# Side-chain replacements in a minibinder against Alba

The target is the DNA/RNA-binding protein Alba.

Target sequence: MEQGTEQTAANQQTAQETQAKQEENKAEDNVVFVGTKPLVNYIRGVIAQFSKWNKPEVVIKARGKFISKAVDVAEVARRSLEGKGVSIKEIKIATESFESDGKQTNISTIDIVLGK

Starting binder: NLEEELKEIFRNMIRTLAEKYPTGDGPEEGSEIDSDVERAIPISALLALRAYRRGDEEALDKYLDILAKLFVAEQ

All structures and outcomes here reflect how a structure prediction model sees the interface, and none was measured in a laboratory.

## 1. M13S and E29Y

With M13S and E29Y, the binder scores far below the starting design, which serves as the template. In the template, Met13 of helix 1 rests against target Ile43 and loop residue Glu29 against target Pro38. The variant cannot be placed reliably. Losing a hydrophobic side chain is a plausible cause, but this trial does not separate the replacements.

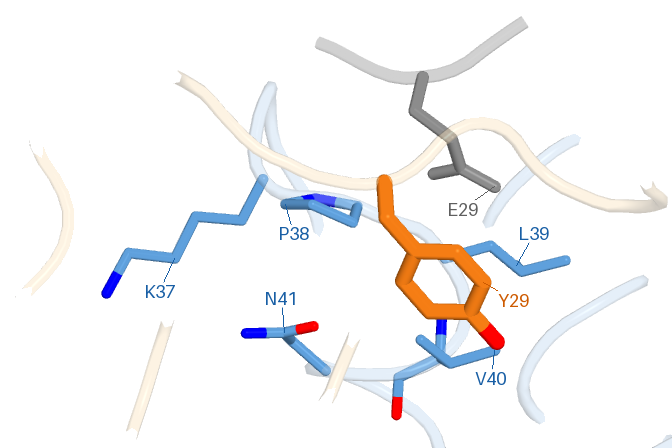
E29Y laid onto the earlier pose near target Lys37 to Asn41, with the old side chain gray, the new one orange and target residues blue. The close-ups each come from a single predicted structure, whose polar contacts are dashed; only those that persist from model to model count as bonds in the text.

## 2. Y21F and Q75R

Y21F with Q75R scores level with the template, which is kept. In the binder's loop, Phe21 still meets target Leu39 but lacks the hydroxyl that bonded to target Asp72, suggesting that this hydrogen bond is dispensable. The C-terminal Arg75 only grazes target Lys52 and Trp53.

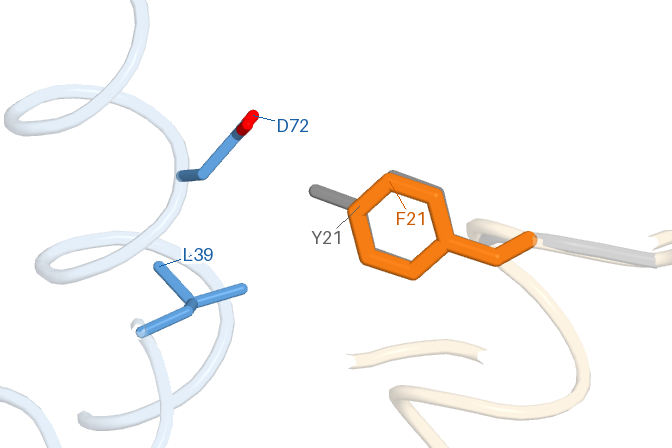
Y21F beside target Leu39 and Asp72.

## 3. M13Q

M13Q alone scores far below the template and is discarded. Again, no reliable placement emerges. Glutamine is close to methionine in length, so the likely problem is polarity: its amide would be costly to bury against target Ile43.

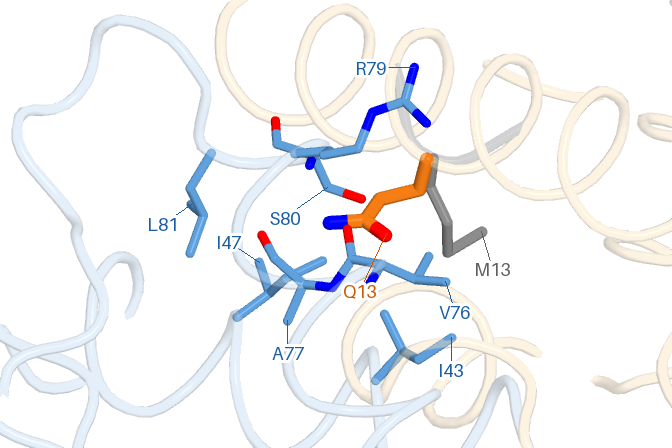
M13Q laid onto the earlier pose, among target Ile43, Ile47, Val76 and Leu81.

## 4. F10W

The helix 1 replacement F10W makes no appreciable difference and is not retained. The larger ring lies against target Arg44 instead of Ile47, and the backbone of binder Leu70 gains a hydrogen bond to that arginine. These changes may offset each other.

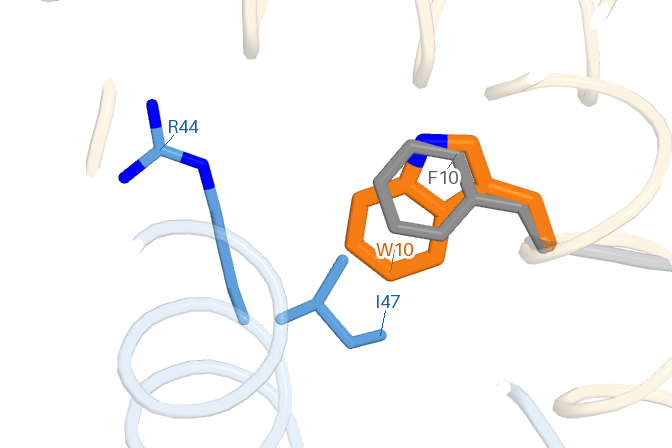
F10W with target Arg44 and Ile47.

## 5. M13F and L70Q

Combining M13F and L70Q ties with the template, so neither is kept. Binder Phe13 reaches target Val40 and Val76 as well as Ile43, while Gln70 in helix 3 makes no lasting contact. The pose shifts, bringing binder Leu2 onto target Ser51 and parting binder Leu17 from target Val76. Set against serine and glutamine, phenylalanine suggests that position 13 needs hydrophobic bulk more than a particular shape.

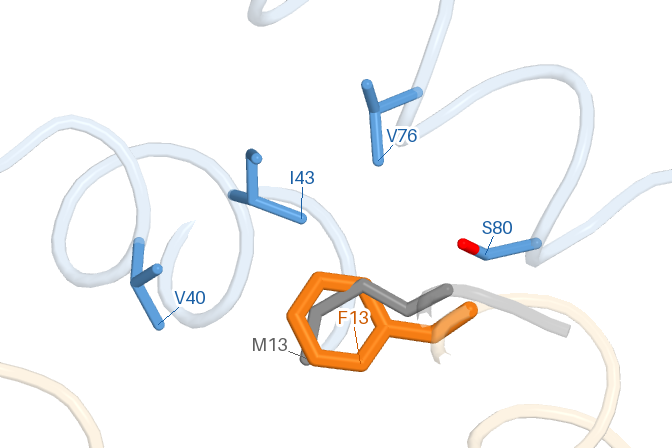
M13F among target Val40, Ile43, Val76 and Ser80.

## 6. G30K and E38Q

The variant carrying G30K and E38Q scores far below the template and is dropped. In helix 2, binder residue 38 loses its salt bridge to target Lys37 and its backbone hydrogen bond to target Asn41. Binder Asp34 also releases that lysine, and the loop's new Lys30 finds no stable partner. A less negative surface may suit target Lys37 poorly, or the loop may need glycine's flexibility.

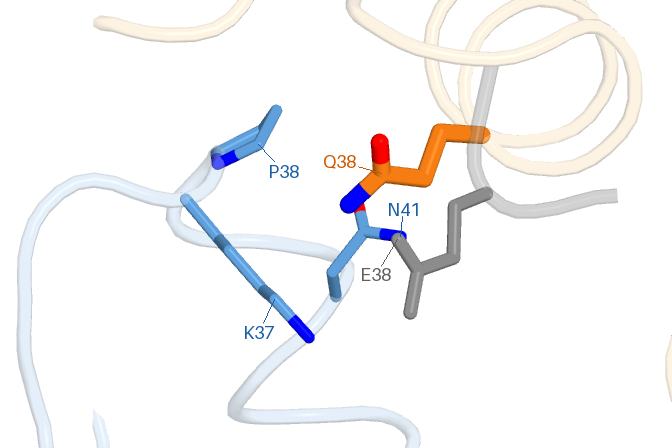
E38Q near target Lys37, Pro38 and Asn41.

## 7. Q75M

Q75M scores on a par with the template, which stays. The binder's terminal glutamine only brushes target Lys52 and methionine holds no contact, so little seems to depend on this position.

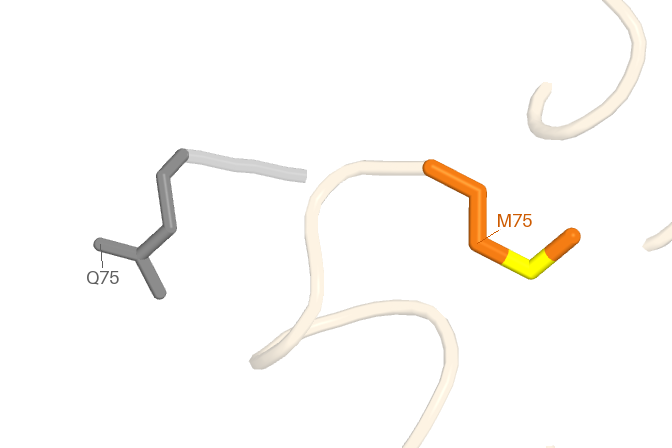
Q75M, with the old binder laid onto the new pose and no target residue near enough to draw.

## 8. F71Y

In helix 3, F71Y scores about even with the template and is set aside. Both rings sit against target Arg44, Ile47, Ala48 and Lys52, and tyrosine adds hydrogen bonding to the target backbone there. That bonding may only repay the cost of taking the hydroxyl out of water.

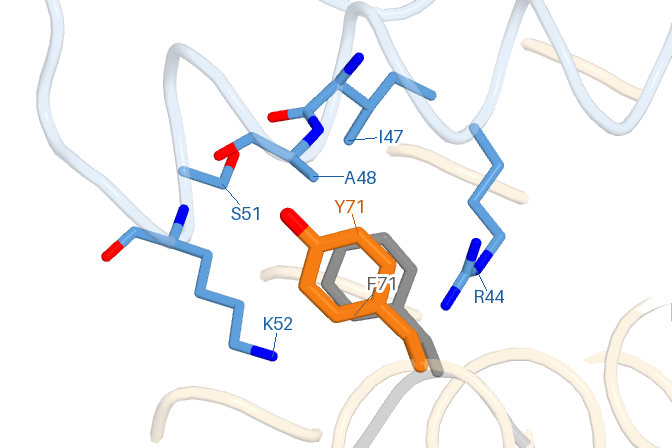
F71Y against target Arg44, Ile47, Ala48 and Lys52.

## 9. E28F

E28F scores above the template and takes its place. Where the loop's glutamate had no persistent partner, Phe28 covers target Val40. Binder Pro27 now forms main-chain hydrogen bonds with target Leu39 and Val40, and binder Ser31 bonds to target Thr36. A nonpolar ring suits the valine and probably helps settle the surrounding loop.

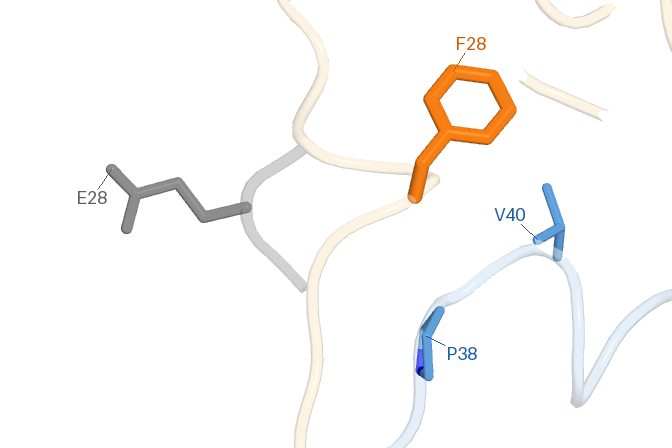
E28F near target Pro38 and Val40, with the old binder laid onto the new pose.

## 10. P27L

P27L scores level with the new template and is not adopted. Leucine preserves the loop's contact with target Leu39, but the main-chain bonds to target Leu39 and Val40 disappear, and binder Lys20 leaves target Val76. Those bonds therefore seem unlikely to explain the advantage of Phe28 on their own.

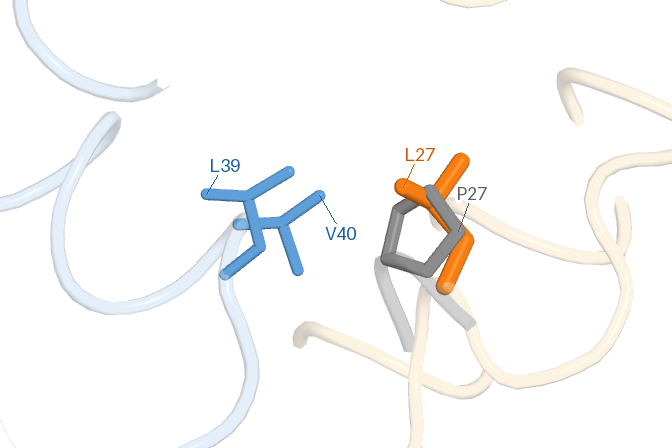
P27L beside target Leu39 and Val40.

## 11. G30W and V72R

Together, G30W and V72R score far below the template, which stands. Neither Trp30 in the loop nor Arg72 in helix 3 engages the target steadily. Binder Pro27 loses its main-chain bonds and binder Lys20 its contact with target Val76, but trial 10 tolerated similar losses. Tryptophan may distort the loop, or arginine may be repelled by target Lys52.

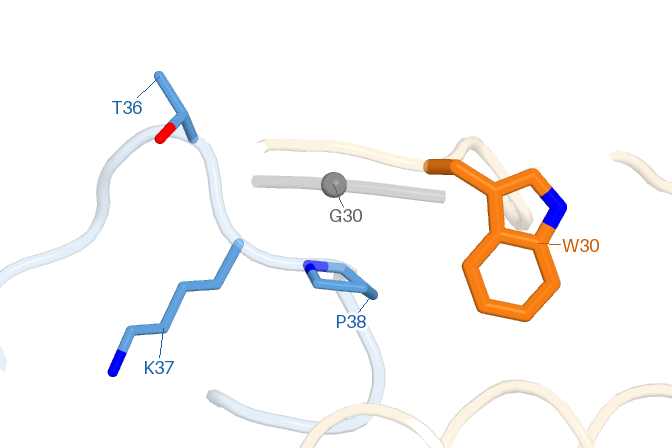
G30W near target Thr36, Lys37 and Pro38.

## 12. I33Y and Q75A

No clear change follows from I33Y with Q75A, and neither is carried forward. Tyr33 in the binder's loop leans on target Pro38 as isoleucine did, so either side chain appears adequate. Binder Ala75 largely gives up contact with target Lys52, at no evident cost.

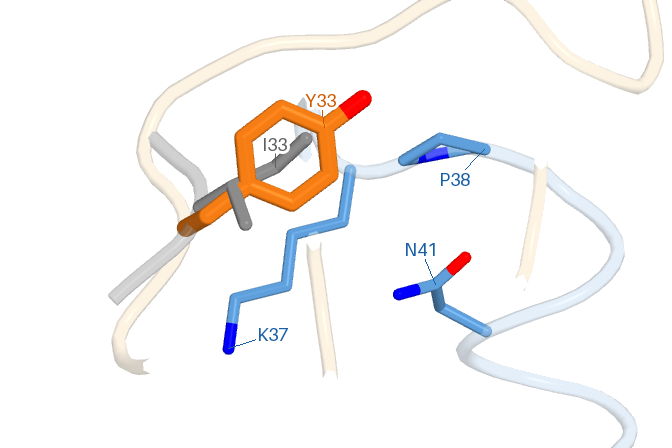
I33Y with target Lys37, Pro38 and Asn41.

## 13. E29M

E29M matches the template without displacing it. Both side chains merely skim target Lys37, Pro38 and Leu39, which suggests that charge at this loop position matters little.

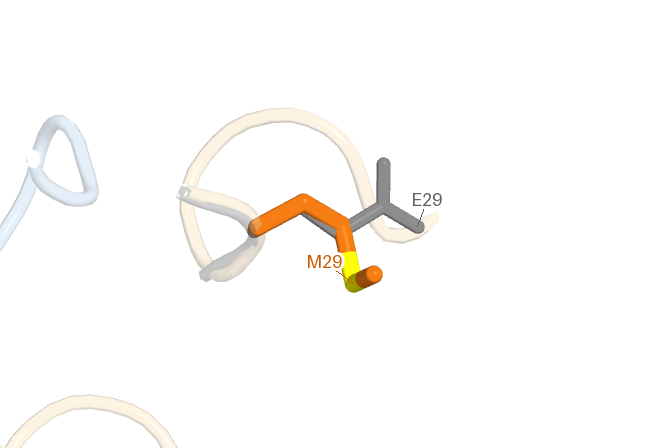
E29M, with no target residue close enough to be shown.

## 14. E29I and F71Y

Pairing E29I with F71Y also scores even, leaving the template unchanged. Binder Ile29 stays at the fringe of target Lys37 and Pro38. Binder Tyr71 again bonds to the backbone of target Ile47, Ala48 and Lys52, with no more apparent benefit than in trial 8.

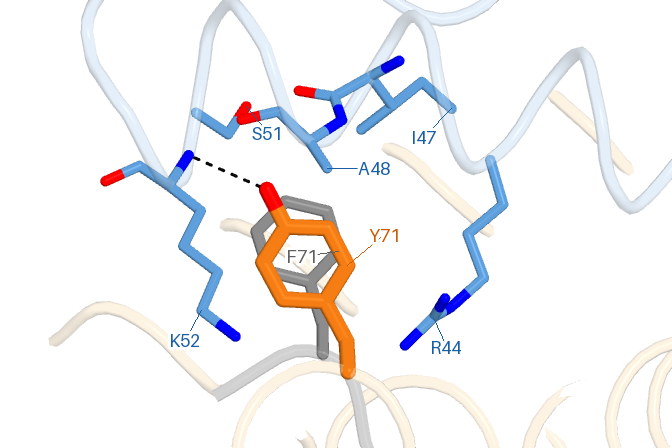
F71Y among target Arg44, Ile47, Ala48 and Lys52.

## 15. S31E and P42Y

S31E and P42Y jointly score about the same as the template and are not kept. The loop's Glu31 retains the hydrogen bonds to target Thr36 and lies along Thr36 and Lys37, while Tyr42 in helix 2 still meets target Pro38. Binder Glu38 gains a salt bridge to target Arg44 as binder Asp34 loses its own to target Lys37, possibly an even exchange.

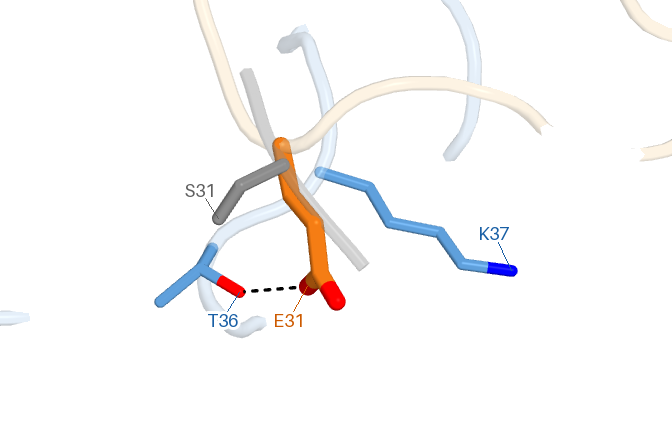
S31E beside target Thr36 and Lys37.

## 16. E32Y and I41F

The combination of E32Y and I41F ties with the template, which remains in use. Loop residue 32 trades a hydrogen bond to target Thr36 for packing against target Lys37. In helix 2, residue 41 keeps target Arg44 and touches Val40 in place of Asn41. The aromatic rings seem to redistribute contact without improving it.

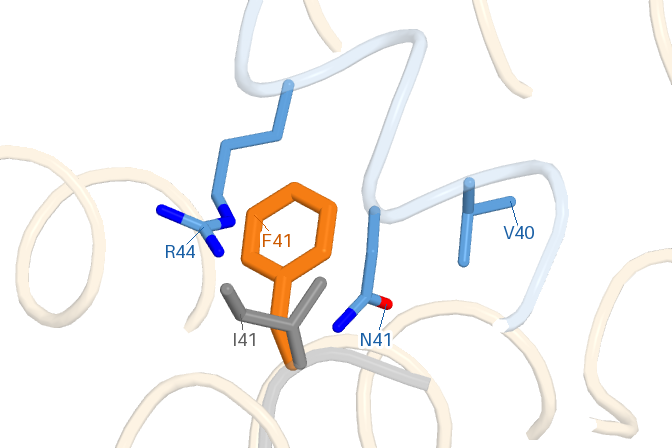
I41F with target Val40, Asn41 and Arg44.

## 17. F71V and V72W

With F71V and V72W, the binder scores above the template, and both replacements are carried forward. The smaller Val71 no longer packs against target Arg44 or Ile47, but keeps Ala48 and Lys52 and adds a backbone hydrogen bond to Arg44. Binder Trp72 lies against target Lys52, which valine scarcely reached. Elsewhere, the backbone of binder Met13 bonds to target Ser80, and binder Ile41 meets target Val40.

An indole ring suits lysine's long, positively charged side chain, and a smaller neighbor may let helix 3 settle differently. Neither replacement is tested alone, so the gain belongs to the pair.

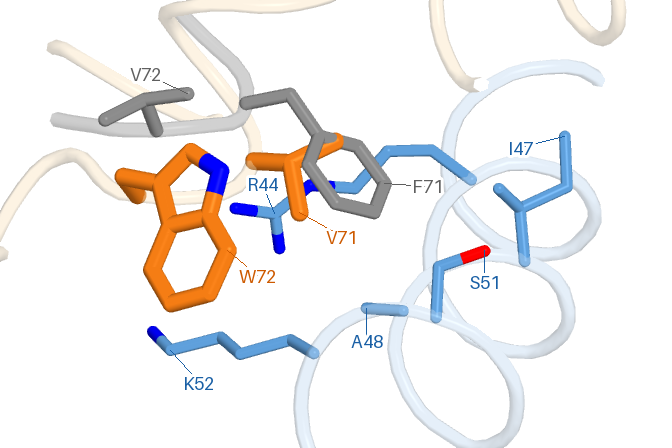
F71V and V72W near target Arg44, Ile47, Ala48 and Lys52.

## 18. L2I

L2I scores level with the template and is not taken up. At the start of helix 1, either isomer makes only glancing contact with target Ser51, so the change in branching probably has little to act on.

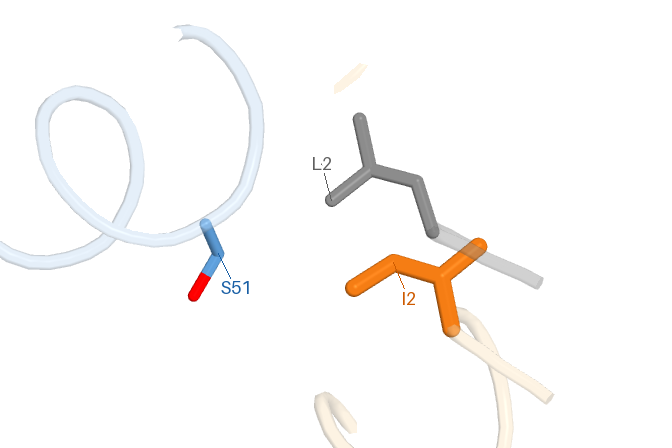
L2I near target Ser51.

## The best design and what the predictions favor

The best design, from trial 17, carries E28F, F71V and V72W and scores far above the start.

Final binder: NLEEELKEIFRNMIRTLAEKYPTGDGPFEGSEIDSDVERAIPISALLALRAYRRGDEEALDKYLDILAKLVWAEQ

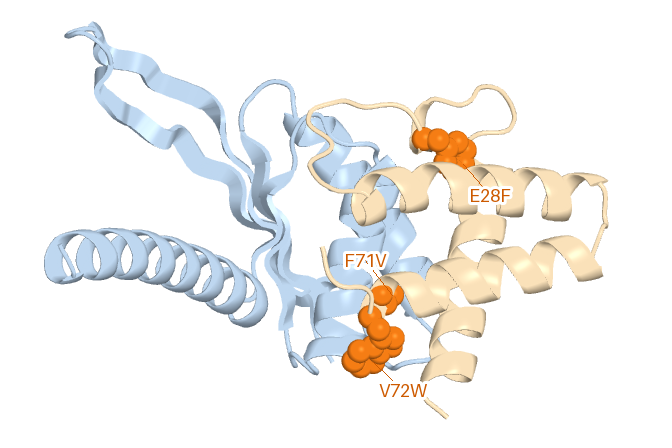
The final complex, with the target pale blue, the binder pale orange and side chains that differ from the start as orange spheres.

The predictions favor a hydrophobic face on helix 1, with binder Ile9, Phe10, Met13 and Leu17 covering target Ile43, Ile47, Val76 and Leu81. Position 13 accepts methionine or phenylalanine. In the loop, phenylalanine at 28 is preferred to glutamate over target Val40, and in helix 3 the favored pair is Val71 with Trp72, against target Ala48 and Lys52. Acidic binder residues meet the surrounding positive charges: Glu8 with target Lys84, Glu19 with target Arg79, and Asp34 and Glu38 with target Lys37.

The clearest thing to avoid is a polar side chain at binder position 13. Keeping binder Gly30 and Glu38 and avoiding arginine at 72 also look prudent, although that evidence comes only from paired replacements. Little predicted affinity is to be gained from a hydroxyl on the ring at binder position 71, or from the replacements tried at the peripheral positions 2, 29 and 75.